The target was a DUF5655 domain-containing protein from Desulfovibrio: MNNSQQEFEAFLQAWEEDQLKLKPYCLKLYETLKQNQQIIFDYKARPNVSYSLRASFTQAKGKFSSRPLFVLLDIIDDEPESRWLSVCFYADMINDQDELGDFVPKGLLGEDALCFNLDEENANLLEYVVKRLNEAINNAK

The starting binder was an antibody Fv: VH: QVQLQESGPGLVAPSQSLSITCTVSGFSLTDYIVNWVRQPPGKGLEWLGMISYDGSIYYNSALKSRLSISKDNSKSQVFLKMNSLHTDDTARYYCARNRRLGMDYWGQGTTVTVSS VL: DIVLTQSPASLSASVGETVTITCRASGNIDFYVAWYQQKQGKSPQLLVYYASRLADGVPSRFSGSGSGTQYSLKINSLQPDDFGSYYCQHADTPATFGGGTKLEIK

Co-folded model of the target and the binder:
């Protein structure tokens, strides 16, 4: 576990339960990523703004191996009782069949993105995003 | 019913100090960040600084030496003070609330003229 | 502090046209960009936050895009009510505004 991962876990431990109750959603996404030991993390804290976690593979070999990440998880923190999550993928790494993501032209490091916003209690959306996360993991290998 | 209202002096002499009060309603200052933004006549918006829900304060680096931001959570008031005024400080002064990394509610602004 | 350069500084367009306003940052600002509309004599109004999310009540003909140092606001099917000034903002600590773009009817 690198320094970024340790710092992110410390942030998670310090996160008190809030009104939106989205900490369990963040934990679910993180635990999904953490199950694959080849995934490494780059974490940046911006207190009062956001806490960002990027995931990549240590030795990616597929057609997307030149990308510096395969998913961005952003926790927005300018409203402490209502932290919300953005989960961004490259648009060509997932199949957003139900069109629940926001398509963002050039939105991820100059390439098209699909971003999902977890900003209210919605267990069905979380489950949908976890499936997209697993697609991205498989495609990023 | 979120509202912000600025109240300031109107006219101030150069070299003096400016004090503006932002009174908020419909939300708690312990839950939201409030920004100060100004706009000189005919010109663009300039961010001055902010005070966070936790009391942290951030300033525009070019103006930091002349600015002071504070708040009183129990009175729902945010305060801006600017020292050593120049005529270039003539502007409309706004307070604005942050939500989801955007300033979603703005006051109507108060005009301050710095003139002899 | 990050410097935001908006272009163009002014723009004339006809109703029904599609226009794009750009905002270039002096360094990487990730997704922390908001866009505002300001009509003459009024307070600014939030259009877009987090680079691409529409604020409540904003018509879907507005869209935001970009990453890194390059960001855009697009207005499809321009309406008479869309004329005014537009500002991008880096939503960080410290924050900064772009210089603005004035959109006028042709």
């Amino acid at each position: 576990m690198n320094n970024s991962q340790q710092e992110f876990e410390a942030f998670l431990q310090a996160w008190e339960e809030d009104q939106l109750k989205l900490k369990p959603y963040c934990l679910k996404l993180y635990e999904t990523l953490k199950q694959n030991q080849q995934i490494i993390f780059d974490y940046k804290a911006r207190p009062n703004v956001s806490y960002s976690l990027r995931a990549s593979f240590t030795q990616a070999k597929g057609k997307f191996s030149s990308r510096p990440l395969f998913v961005l998880l952003d926790i927005i923190d300018d409203e402490p009782e209502s932290r919300w999550l953005s989960v961004c993928f490259y648009a060509d790494m997932i199949n957003d069949q139900d069109e629940l993501g926001d398509f963002v032209p050039k939105g991820l490091l100059g390439e098209d993105a699909l971003c999902f916003n977890l900003d209210e209690e919605n267990a069905n959306l979380l489950e949908y995003v976890v499936k997209r996360l697993n697609e991205a993991i498989n495609n990023a290998k | 019913q979120v509202q912000l209202q600025e109240s300031g002096p109107g006219l101030v002499a150069p070299s003096q100090s400016l004090s503006i009060t932002c009174t908020v309603s419909g939300f708690s200052l312990t839950d939201y960040i409030v920004n100060w933004v100004r706009q000189p006549p005919g010109k663009g918006l300039e961010w001055l600084g902010m005070i966070s829900y936790d009391g942290s304060i951030y300033y525009n680096s070019a103006l930091k030496s002349r600015l002071s931001i504070s708040k009183d959570n129990s009175k729902s008031q945010v305060f801006l003070k600017m020292n050593s005024l120049h005529t270039d400080d003539t502007a409309r002064y706004y307070c604005a609330r942050n939500r989801r990394l955007g300033m979603d509610y703005w006051g109507q602004g108060t005009t301050v003229t710095v003139s002899s | 502090d990050i410097v935001l350069t908006q272009s163009p500084a002014s723009l004339s367009a006809s109703v029904g046209e599609t226009v794009t306003i750009t905002c270039r940052a002096s360094g990487n600002i990730d997704f922390y960009v908001a866009w505002y509309q300001q009509k003459q004599g009024k307070s600014p109004q939030l259009l877009v936050y987090y680079a691409s999310r529409l604020a409540d009540g904003v018509p879907s003909r507005f869209s935001g895009s970009g990453s890194g140092t390059q960001y855009s606001l697009k207005i499809n099917s321009l309406q008479p009510d869309d004329f005014g000034s537009y500002y991008c903002q880096h939503a960080d600590t410290p924050a900064t505004f772009g210089g603005g773009t004035k959109l006028e009817i042709k």

Heavy- and light-chain residues are marked H: and L:, and target residues have no prefix. Numbering is sequential along each chain, without an antibody scheme. All structures and outcomes here came from prediction, not from measurement.

The site had three parts. The heavy chain met an acidic loop, Asp77 to Glu81. Light-chain tyrosines lay on strands bearing Arg46, Ser50, Asp74 and Trp84, and the light-chain framework touched the loop from Pro105 to Gly110. Each mutant was built on the best design so far, called the baseline.

## Mutant 1

The changes were H:Ser56Ala + H:Leu101Met + L:Ser52Gly. H:Ser56 had grazed Asn48, H:Leu101 in CDR-H3 had packed against Val49, Ile76 and Asp78, and L:Ser52 had rested on Val104.

The mutant's predicted affinity was far lower than the baseline's. It had no reliable pose. Flexible methionine may have fitted the leucine's niche poorly, and glycine may have loosened CDR-L2, but the effects could not be separated.

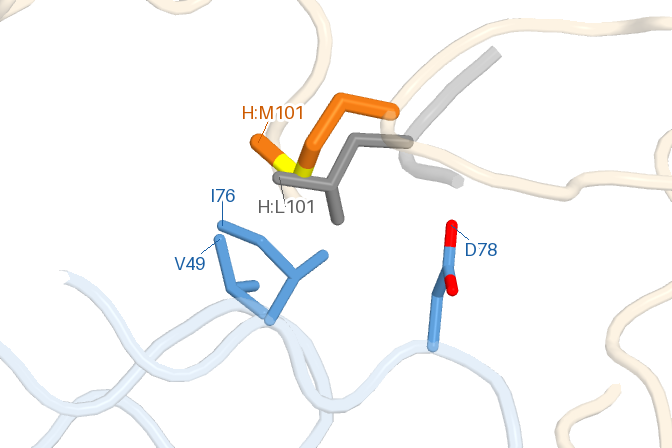
H:Leu101Met near Val49, Ile76 and Asp78, with the old side chain gray, the new one orange and target residues blue. Throughout, dashed lines are the polar contacts of just the one model drawn; the text follows the consensus of the predictions, so the two can differ.

## Mutant 2

L:Tyr50Val + L:Arg53Lys altered CDR-L2. The tyrosine had hydrogen-bonded to Asp74 and covered Ile76, Trp84 and Ser86. The arginine had bonded to Asn117 and paired with Asp119.

Following these changes, the binder was expected to bind much less tightly. Its placement was uncertain. Valine lacks both ring and hydroxyl, and lysine offers fewer hydrogen bonds than arginine, so either could have contributed.

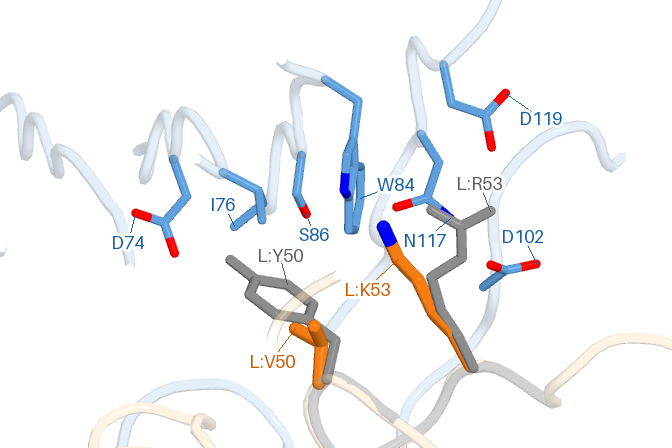
L:Tyr50Val + L:Arg53Lys laid onto the earlier pose, near Asp74, Trp84, Asn117 and Asp119.

## Mutant 3

H:Tyr53Phe + L:Tyr32Trp replaced two tyrosines. H:Tyr53 in CDR-H2 had hydrogen-bonded to Asp77 and leaned on Asp78 and Pro80. L:Tyr32 in CDR-L1 had bonded to Arg46, Ser50, Ser52 and Asp74.

For predicted binding, the pair was strongly detrimental. No trustworthy complex emerged. Both replacements stayed aromatic but lacked the hydroxyl, suggesting that a ring alone was insufficient in at least one of these polar surroundings.

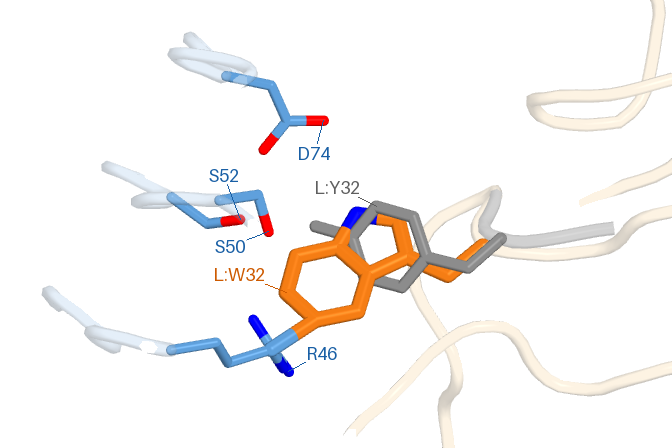
L:Tyr32Trp beside Arg46, Ser50, Ser52 and Asp74.

## Mutant 4

This mutant carried H:Thr30Ala + L:Phe31Asn + L:Tyr50Phe. H:Thr30 had brushed Pro80, L:Phe31 had packed against Leu72 and Gly107, and L:Tyr50 had bonded to Asp74.

Against the target, it was predicted to perform far worse than the baseline, and its pose was unresolved. Losing the hydroxyl at L:50 was a plausible cause shared with mutant 2, though polar asparagine beside Leu72 might also have hurt.

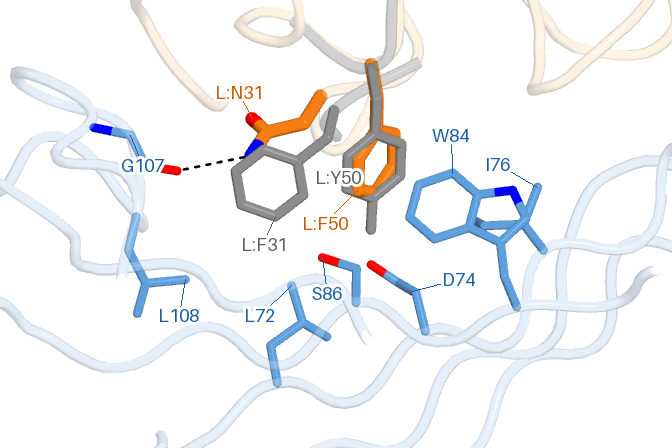
L:Tyr50Phe + L:Phe31Asn among Leu72, Asp74, Trp84 and Gly107.

## Mutant 5

H:Tyr53Glu was made alone, at the tyrosine that had contacted Asp77, Asp78 and Pro80.

It rendered the binder far less potent in the prediction, with no dependable pose. The loss of ring packing and hydroxyl bonding was probably compounded by placing a negative charge against an acidic loop.

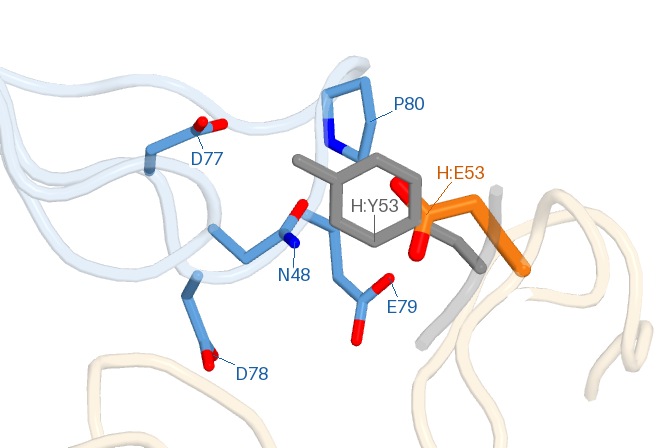
H:Tyr53Glu facing Asp77, Asp78 and Pro80.

## Mutant 6

H:Arg99His changed a CDR-H3 residue that had packed against Glu79 and formed a salt bridge with it.

The computed affinity was higher than the baseline's, and the change was carried forward. Histidine kept the packing and hydrogen-bonded to Glu79, while H:Ile33 gained contact with Asn48. A compact, less flexible donor apparently suited this spot better than a long cation.

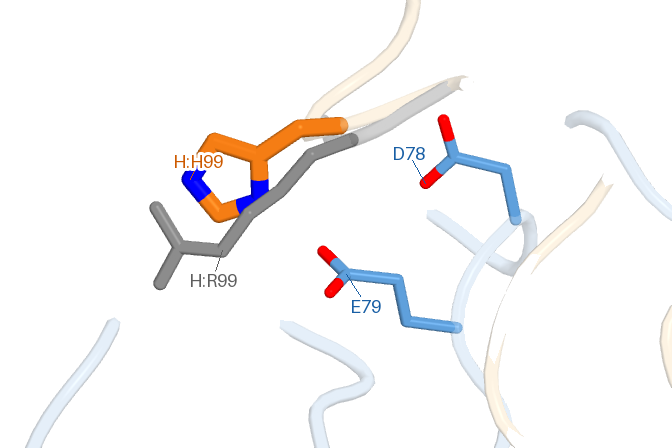
H:Arg99His next to Asp78 and Glu79.

## Mutant 7

H:Asp31Ser + L:Ala91Thr altered two peripheral residues. The aspartate in CDR-H1 had skimmed Asp78 through Glu81, and the alanine in CDR-L3 had grazed Val49.

With these changes, the binder was predicted to bind more tightly, and both entered the baseline. The new side chains also made only light contact. Elsewhere, L:Asp92 gained a salt bridge to Arg46 and H:Ser52 packed against Asn48, while L:Tyr32 and L:Arg53 lost some packing. Removing a negative charge beside the acidic loop may have helped, but neither change was tested alone.

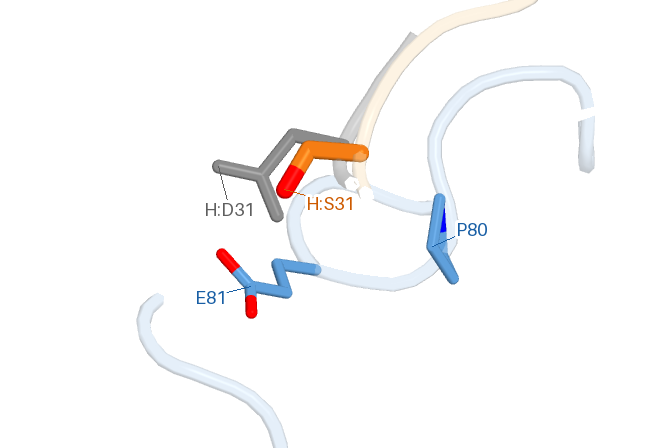
H:Asp31Ser near Pro80 and Glu81.

## Mutant 8

The changes were H:Ser56Ala + H:Leu101Ile. The serine had lain at the edge of Asn48. The leucine had packed against Val49, Ile76 and Asp78, bonding to Asp78 through its backbone.

The pair was detrimental to modelled binding. Both new residues kept the old contacts, and only H:Tyr53's packing on Asp77 disappeared, so the contacts explained little. Leucine's shape may have mattered, but this mutant and mutant 1 also shared H:Ser56Ala.

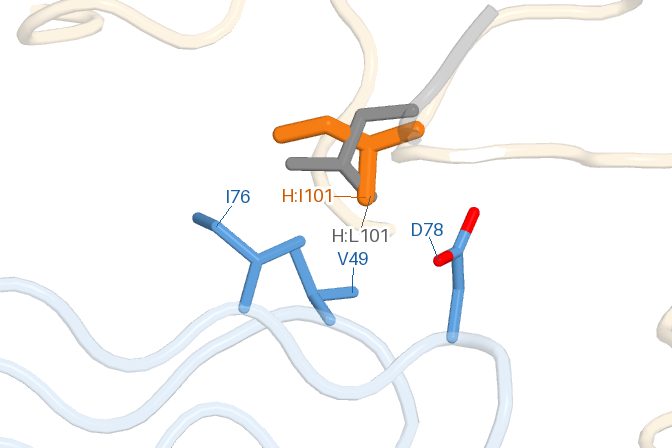
H:Leu101Ile against Val49, Ile76 and Asp78.

## Mutant 9

This mutant combined H:Tyr53Val + H:Asn98Arg + H:Arg100Leu. The tyrosine had bonded to Asn48 and Asp77, the asparagine to Asp78. The arginine had lain on Trp84 and paired with Asp119.

Its predicted performance fell far below the baseline's. Valine reached only Pro80, and neighboring CDR-H2 bonds to Asn48 vanished. H:Leu100 kept Trp84 but lost Asp119. A new salt bridge from H:Arg98 to Asp78 apparently could not offset these losses.

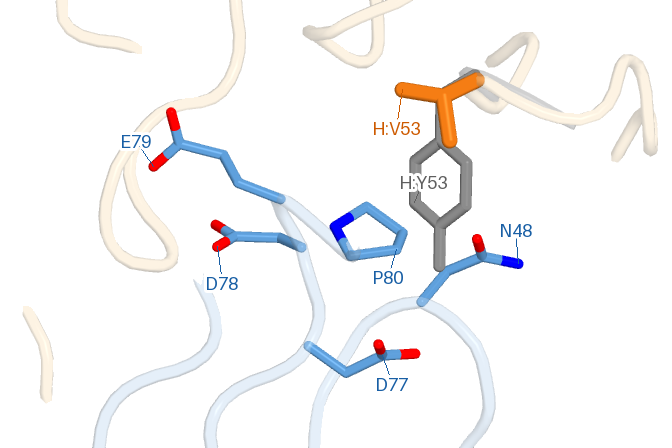
H:Tyr53Val near Asn48, Asp77 and Pro80.

## Mutant 10

L:Phe31Leu + L:Ala95Arg changed CDR-L1 and CDR-L3. The phenylalanine had packed against Leu72, Cys88 and Gly107, while the alanine had no lasting target contact.

The changes left the binder less potent in the model. Leucine only grazed Gly107. Arginine bonded to the backbone of Asn48, but H:Ser52 and H:Asp54 lost contacts with that residue. The arginine may have crowded CDR-H2, although the cost of the lost ring could not be judged separately.

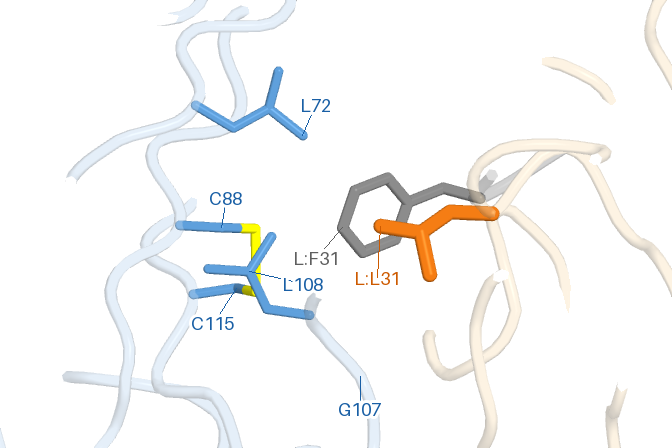
L:Phe31Leu near Leu72, Cys88 and Gly107.

## Mutant 11

The changes were H:Ser52Ala + L:Phe31Val + L:Ala51Thr. The serine had hydrogen-bonded to Asn48, the phenylalanine had touched Leu72, Cys88 and Gly107, and the alanine had made no consistent contact.

Predicted affinity rose above the baseline's, and all three changes were kept. H:Ala52 still packed against Asn48, L:Val31 brushed Gly107 and L:Thr51 grazed Val104. Framework residues L:Gly66 and L:Ser67 gained backbone-to-backbone hydrogen bonds with Pro105 and Lys106. The light chain may have settled closer to that loop. Shrinking L:31 seemed an incomplete explanation, since mutant 10 had not gained these bonds.

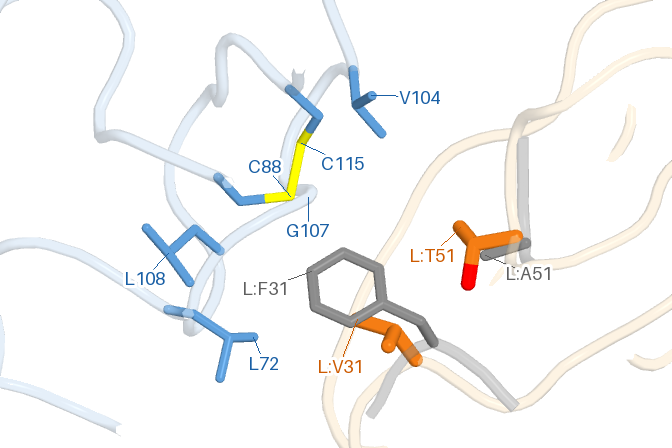
L:Phe31Val + L:Ala51Thr near Leu72, Val104 and Gly107.

## Mutant 12

This mutant carried H:His99Tyr + H:Arg100Asn + L:Tyr32Arg. The histidine had bonded to Glu79, the arginine had contacted Trp84 and Asp119, and the tyrosine had bonded to Arg46, Ser50, Ser52 and Asp74.

Following these changes, much weaker binding was expected, and no pose was convincing. Arginine at L:32 could have broken the tyrosine's network and repelled Arg46, though the CDR-H3 changes might have shared the blame.

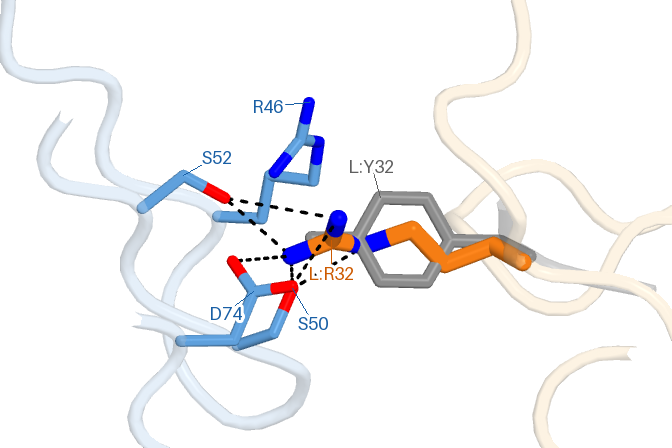
L:Tyr32Arg beside Arg46, Ser50, Ser52 and Asp74.

## Mutant 13

H:Ser31Arg + L:Tyr49Phe replaced a serine that by now hydrogen-bonded to Glu81 and a framework tyrosine that packed against Trp84.

For predicted binding, the pair was about neutral, and the baseline stayed. H:Arg31 paired with Glu81 and bonded to Gln19, while L:Phe49 only brushed Trp84. Asp119 switched its salt bridge from H:Arg100 to L:Arg53. Gains and losses may have cancelled.

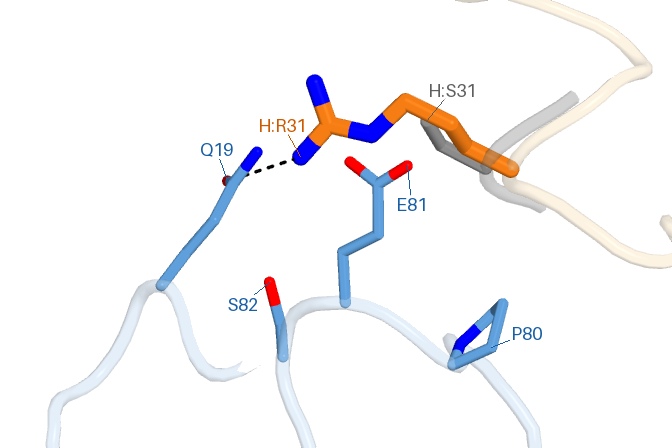
H:Ser31Arg near Gln19 and Glu81.

## Mutant 14

The changes were H:Tyr58Phe + H:Asn98Arg + L:Tyr32Asp. H:Tyr58 had bonded to Asn48, H:Asn98 to Asp78, and L:Tyr32 to Arg46, Ser50, Ser52 and Asp74.

The mutant was computed to perform far worse than the baseline. H:Arg98 paired with Asp78 and L:Asp32 with Arg46, but the tyrosine's bonds to Ser50, Ser52 and Asp74 were gone. H:Phe58 only grazed Asn48, and H:Tyr53 lost a bond to Asp77. New salt bridges again seemed a poor exchange for fitted hydrogen bonds.

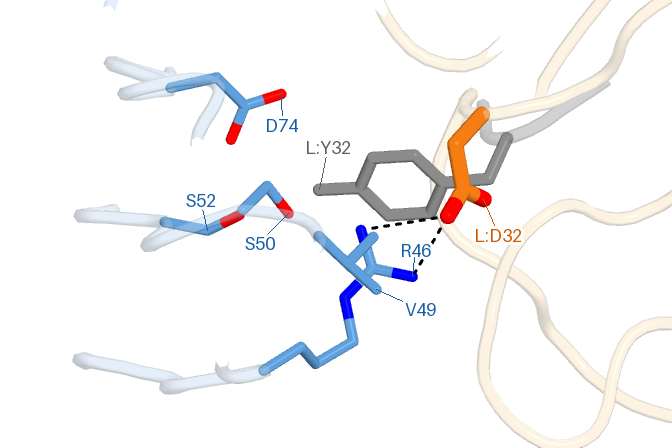
L:Tyr32Asp beside Arg46, Ser50, Ser52 and Asp74.

## What the predictions favored

The best design was mutant 11: VH: QVQLQESGPGLVAPSQSLSITCTVSGFSLTSYIVNWVRQPPGKGLEWLGMIAYDGSIYYNSALKSRLSISKDNSKSQVFLKMNSLHTDDTARYYCARNHRLGMDYWGQGTTVTVSS VL: DIVLTQSPASLSASVGETVTITCRASGNIDVYVAWYQQKQGKSPQLLVYYTSRLADGVPSRFSGSGSGTQYSLKINSLQPDDFGSYYCQHTDTPATFGGGTKLEIK

It carried H:Asp31Ser + H:Ser52Ala + H:Arg99His + L:Phe31Val + L:Ala51Thr + L:Ala91Thr. Its modelled interface was confident, and its predicted binding was far better than the starting design's.

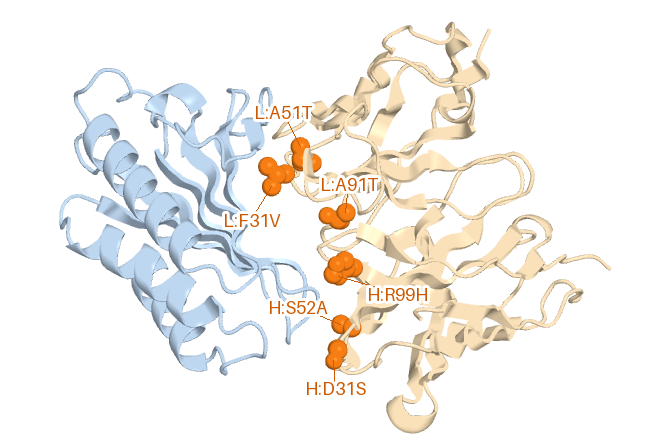
The final complex, with the target pale blue, the binder pale orange and side chains differing from the start as orange spheres.

The predictions favored tyrosines at H:53, L:32 and L:50, with rings packed and hydroxyls bonded around Asp77, Arg46 and Asp74. Every mutant replacing one fared far worse, although only H:53 was tested alone. At the acidic loop, the favored design had histidine at H:99 for Glu79, asparagine at H:98 for Asp78 and a non-acidic H:31. It also kept leucine at H:101 against Val49 and Ile76, and arginine at H:100 by Trp84 and Asp119. A small L:31 was compatible with framework bonding to Pro105 and Lys106.

The predictions argued against acidic side chains facing the acidic loop, disturbing the CDR-H2 contacts around Asn48, and giving up a hydrogen-bond network to gain a salt bridge.